Target, a DUF4332 domain-containing protein from Candidatus Woesearchaeota (possibly just one domain of it): MNILKINTLAEAEKAMKEIGVSTEGIEQMKKKAIHKVIKLKGLDIRAANILKQQILSIGGDLACSKKASMLKGNKTDAILMGTLKQYEQLIPKLEKQPYGLQKIKEKLKSILI

Starting design, a 71-residue minibinder: GPIPLNPRERETVRLFRYIWRAAAEGRDDEVTDEEGDAKERIRASLTAADHAIVGLAVRRVIRAYATPADQ

The site on the target was mostly helical. One stretch mixed basic R46 and K52, polar N49, Q53 and S57, and hydrophobic I50 and L56. Another placed M70 and L71 between K66 and K72, and a separate loop supplied P98 and Y99. All structures and binding effects here were computed, so treat them as reasonable guesses rather than measurements.

The first design made T32V in a binder loop, where threonine only grazed target M70. Following T32V, the complex showed severely impaired predicted binding. The binder could no longer be placed reliably, which so faint a contact doesn't explain. The starting sequence was retained.

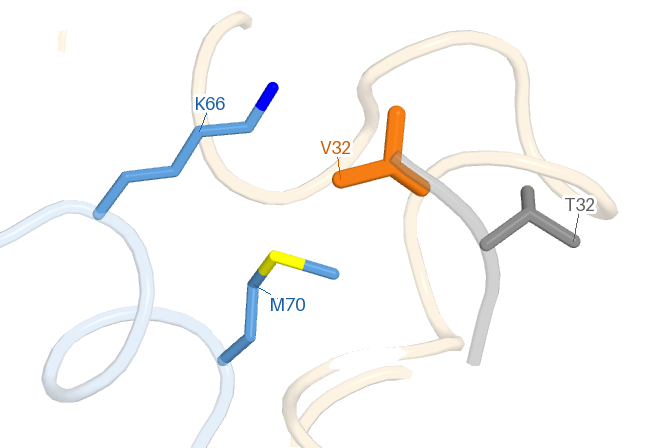
T32V overlaid on the earlier pose, with the old side chain gray, the new one orange, and target K66 and M70 blue. Each close-up shows one of several predicted models, with close polar atoms joined by dashes; the text goes by what most predictions agree on, which may be fewer bonds.

I19M changed a helix 1 isoleucine that rested against target M70 and L71. The takeaway was that predicted binding improved, making this the best design so far. Methionine kept only M70, and binder A23 lost target L71, but binder W20 reached target Y99 while binder D28 and V31 added contacts with target K72. The flexible, unbranched side chain may have let its neighbors settle better.

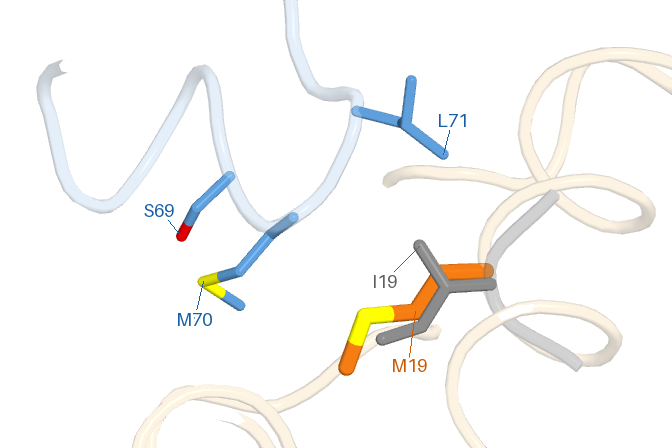
I19M beside target S69, M70 and L71.

On that background came H51V+G55Y+D70I. Binder H51, in helix 3, had hydrogen-bonded to target Q53 and leaned on L56 and S57. Binder G55 had brushed Q53, and loop residue D70 had hydrogen-bonded to target Y99. The likely effect was much weaker modelled binding, with no dependable pose. Lost hydrogen bonds or crowding by tyrosine could have been responsible.

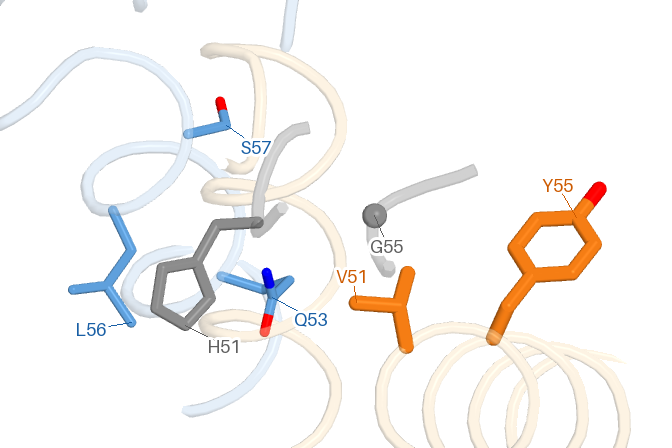
H51V and G55Y overlaid on the earlier pose near target Q53, L56 and S57.

R59I replaced a helix 3 arginine that had no consistent target contact. Following this substitution, predicted binding was impaired. Isoleucine skimmed target Q54 and Q97, while backbone hydrogen bonds from binder D28 to target K72 and binder H51 to target Q53 disappeared, suggesting an indirect cost.

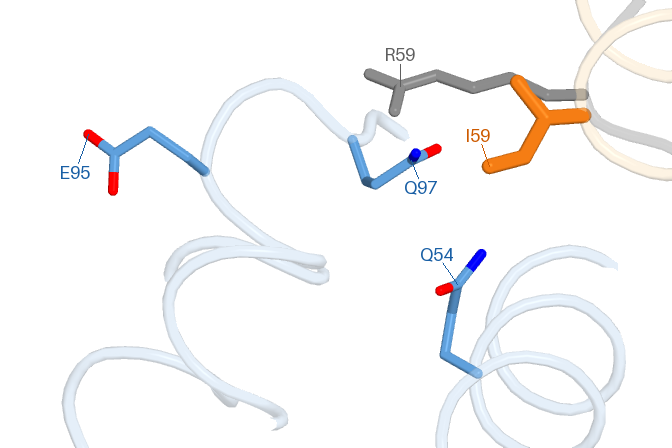
R59I with target Q54, E95 and Q97.

W20F+A52N+D70V altered the helix 1 tryptophan lying against target R46, I50, L71 and Y99, a helix 3 alanine grazing target S57, and the aspartate bonded to Y99. Here predicted binding deteriorated sharply. The binder shifted, phenylalanine retained only Y99, and neither other new residue held a steady contact. Losing the broad indole ring plausibly mattered, though it wasn't tested alone.

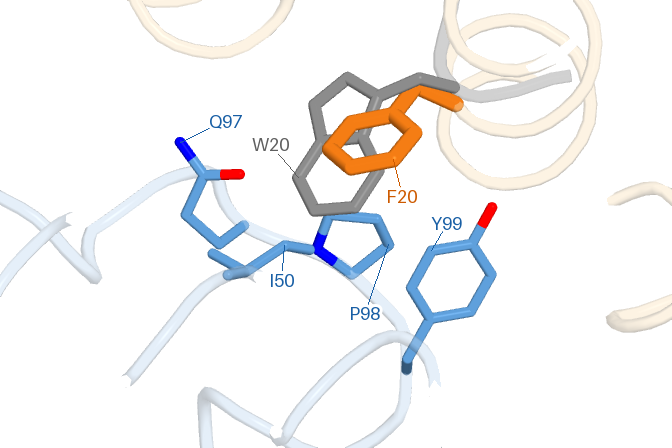
W20F with target I50, Q97, P98 and Y99, the old binder overlaid on the new pose.

H51L changed only the histidine that engaged target Q53, L56 and S57. The expected effect was weaker binding. Leucine kept just L56, and new contacts elsewhere didn't compensate. The position probably benefits from a side chain that can hydrogen-bond as well as pack.

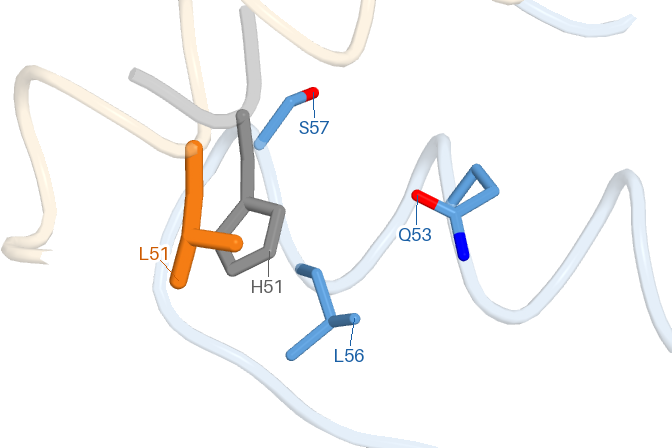
H51L facing target Q53, L56 and S57.

D33E lengthened a helix 2 residue that made a backbone hydrogen bond to target K66. Following D33E, computed binding was greatly impaired, and no clear docking arrangement emerged. Since the charge was preserved, aspartate's shorter shape may have been important to the local backbone geometry.

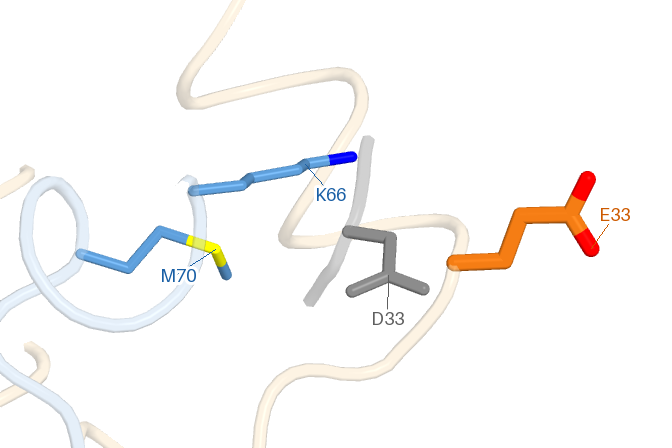
D33E overlaid on the earlier pose near target K66 and M70.

V31P+G36S+A52V involved a loop valine that touched target M70 and K72 and formed a backbone hydrogen bond to the latter. Binder G36, in helix 2, had grazed target K66 and M70, as A52 had target S57. The takeaway was a steep fall in predicted binding, with the pose left uncertain. Proline lacks a backbone NH and might have broken the K72 bond, but the other substitutions can't be excluded.

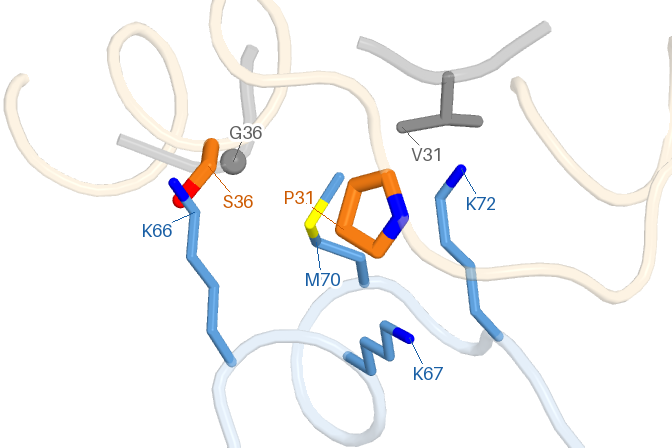
V31P and G36S overlaid on the earlier pose near target K66, M70 and K72.

A52Q extended the alanine at the edge of target S57. Binding was predicted to get neither stronger nor weaker, so alanine stayed. Glutamine lay against S57 and hydrogen-bonded to its backbone, perhaps only repaying the cost of immobilizing and desolvating a polar side chain.

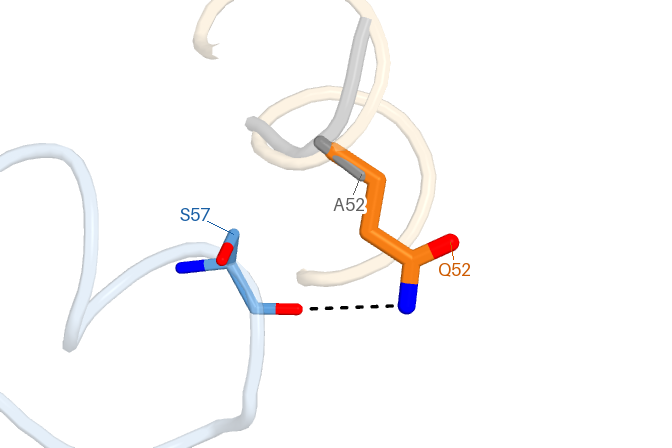
A52Q next to target S57.

D70E lengthened the loop aspartate that touched and hydrogen-bonded to target Y99. Following D70E, modelled binding was essentially unchanged, and the substitution wasn't kept. Glutamate preserved those contacts and added a salt bridge to target R46, which may have been too exposed to contribute much.

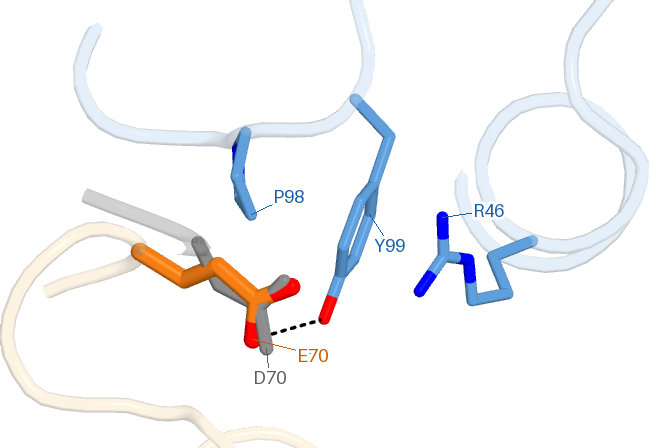
D70E with target R46, P98 and Y99.

M19F+D28E+D33E changed the methionine against target M70, a loop aspartate with a backbone hydrogen bond to target K72, and the aspartate bonded to target K66. Predicted binding deteriorated badly, without a trustworthy pose. D33E had done likewise alone, so this said little about the other two.

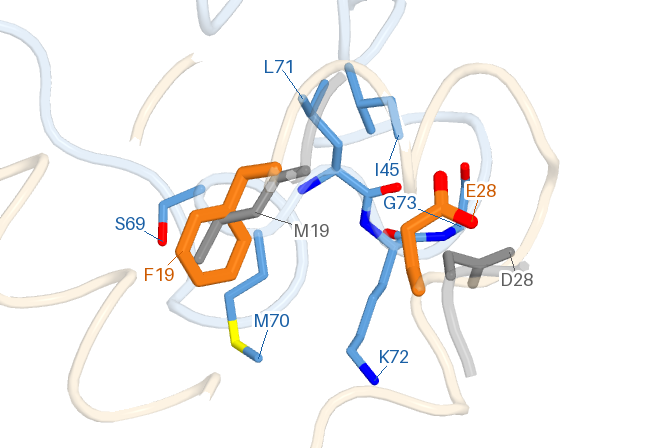
D28E and M19F overlaid on the earlier pose near target M70, L71 and K72.

V31A+T32M+D33S rewrote the run into helix 2, where V31 held target M70 and K72, T32 brushed M70, and D33 bonded to target K66. The expected effect was far weaker binding, and the binder's placement was unreliable. Together with the single substitutions at 32 and 33, this suggested a segment with strict shape requirements.

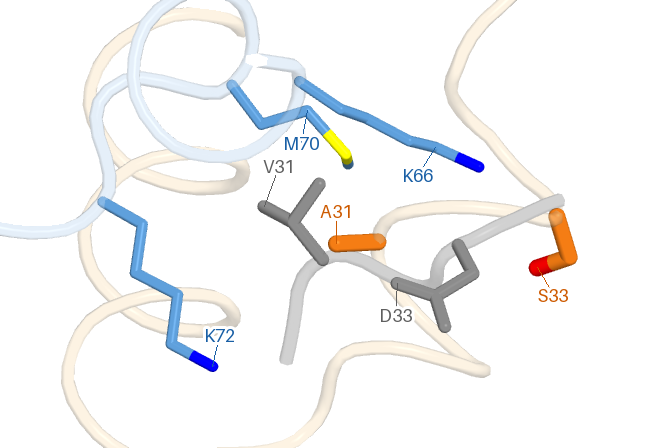
V31A and D33S with target K66, M70 and K72.

A48F enlarged a helix 3 alanine that lightly touched target L56, S57 and G59. Following A48F, predicted binding was severely impaired, with no convincing pose. There was probably too little room for a phenyl ring. The I19M variant remained the best design so far.

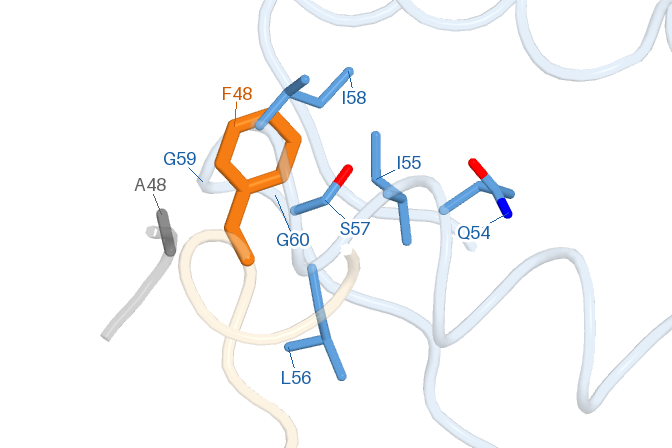
A48F overlaid on the earlier pose along target Q54 through G60.

A48P replaced the same alanine, with its faint contacts to target L56, S57 and G59. The takeaway was improved predicted binding, and I19M+A48P became the best design so far. Proline nestled against S57 and G59. Its compact ring presumably fit where phenylalanine couldn't, and proline is often comfortable at the start of a helix.

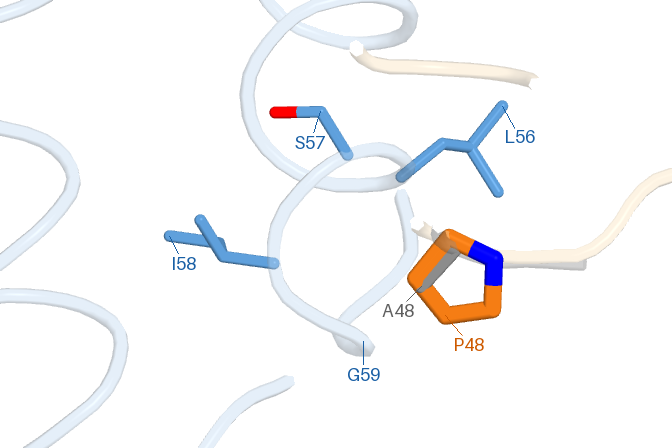
A48P beside target L56, S57, I58 and G59.

D28S+R43I+V54Y changed the aspartate bonded to target K72, a helix 2 arginine against target L56 and like-charged K52, and a helix 3 valine on target Q53. The modelled effect was weaker binding. Serine still touched K72 but lost the hydrogen bond, isoleucine scarcely reached L56, and tyrosine stayed on Q53. Binder V31 also lost its packing against K72, so a looser hold there may have contributed.

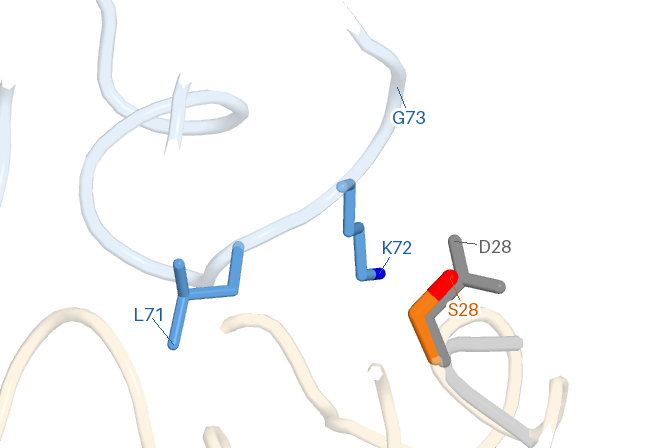
D28S with target L71, K72 and G73.

T12S+R43Q+A66L, also built on I19M+A48P, changed a helix 1 threonine without steady target contact, the arginine beside target K52 and L56, and a loop alanine grazing target Y99. Following these substitutions, predicted binding improved, and all three were carried forward. Serine made no lasting contact, glutamine lay against K52, and leucine covered target P98 and Y99. Binder K39 gained a hydrogen bond to target N49, while binder D70 lost a salt bridge to target R46. Reduced repulsion and added hydrophobic packing were both plausible causes, but neither was isolated.

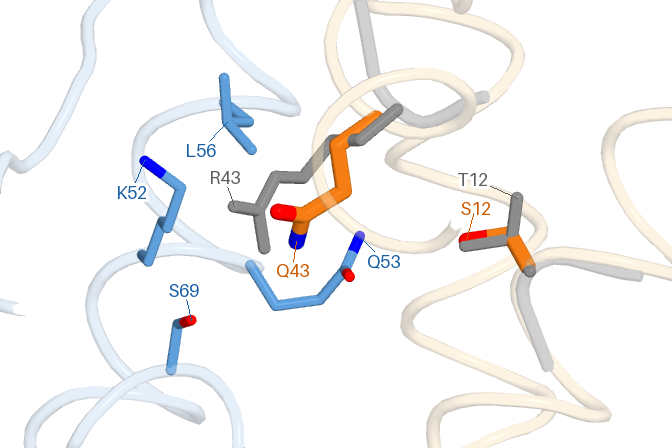
R43Q and T12S with target K52, Q53, L56 and S69.

Q43S shortened the glutamine resting on target K52. Predicted binding held steady, and glutamine was retained. Serine only brushed target L56, suggesting that packing against K52 was dispensable.

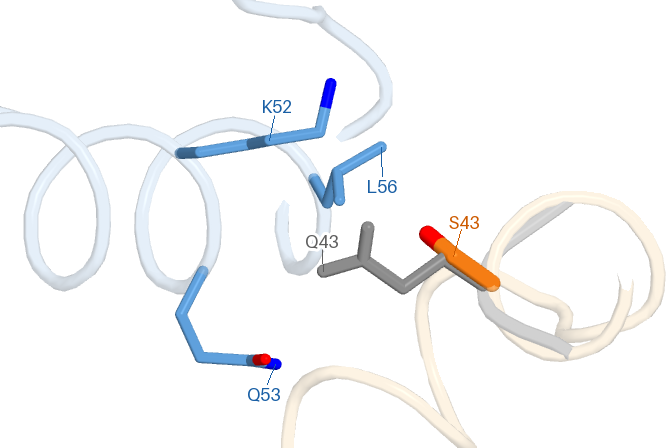
Q43S near target K52, Q53 and L56.

The best design overall was T12S+I19M+R43Q+A48P+A66L, with a confidently modelled interface and far better predicted binding than the start: GPIPLNPRERESVRLFRYMWRAAAEGRDDEVTDEEGDAKERIQASLTPADHAIVGLAVRRVIRAYLTPADQ

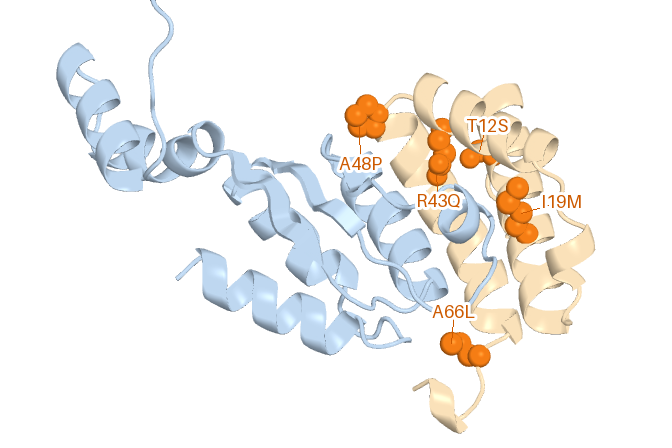
The final complex, with the target pale blue, the binder pale orange, and side chains that differ from the start as orange spheres.

For this target, the predictions favored well-fitted hydrophobic contacts: flexible M19 on target M70 and compact P48 on target S57 and G59, each supported by a single substitution. The best design also placed broad, aromatic W20 across target R46, I50, L71 and Y99, aliphatic I62 on target I50, and L66 on target P98 and Y99, though their individual contributions weren't established.

On the polar side, they favored hydrogen-bonding H51 at target Q53 and, more tentatively, a neutral polar residue at binder position 43 opposite target K52. Acidic binder D37 paired with target K66, and binder K39 bonded to target N49 and S69. The predictions argued against disturbing binder V31, T32 and D33, putting a large aromatic at 48, or swapping H51 or R59 for aliphatic residues. Extra polar contacts from binder positions 52 and 70 brought no predicted gain.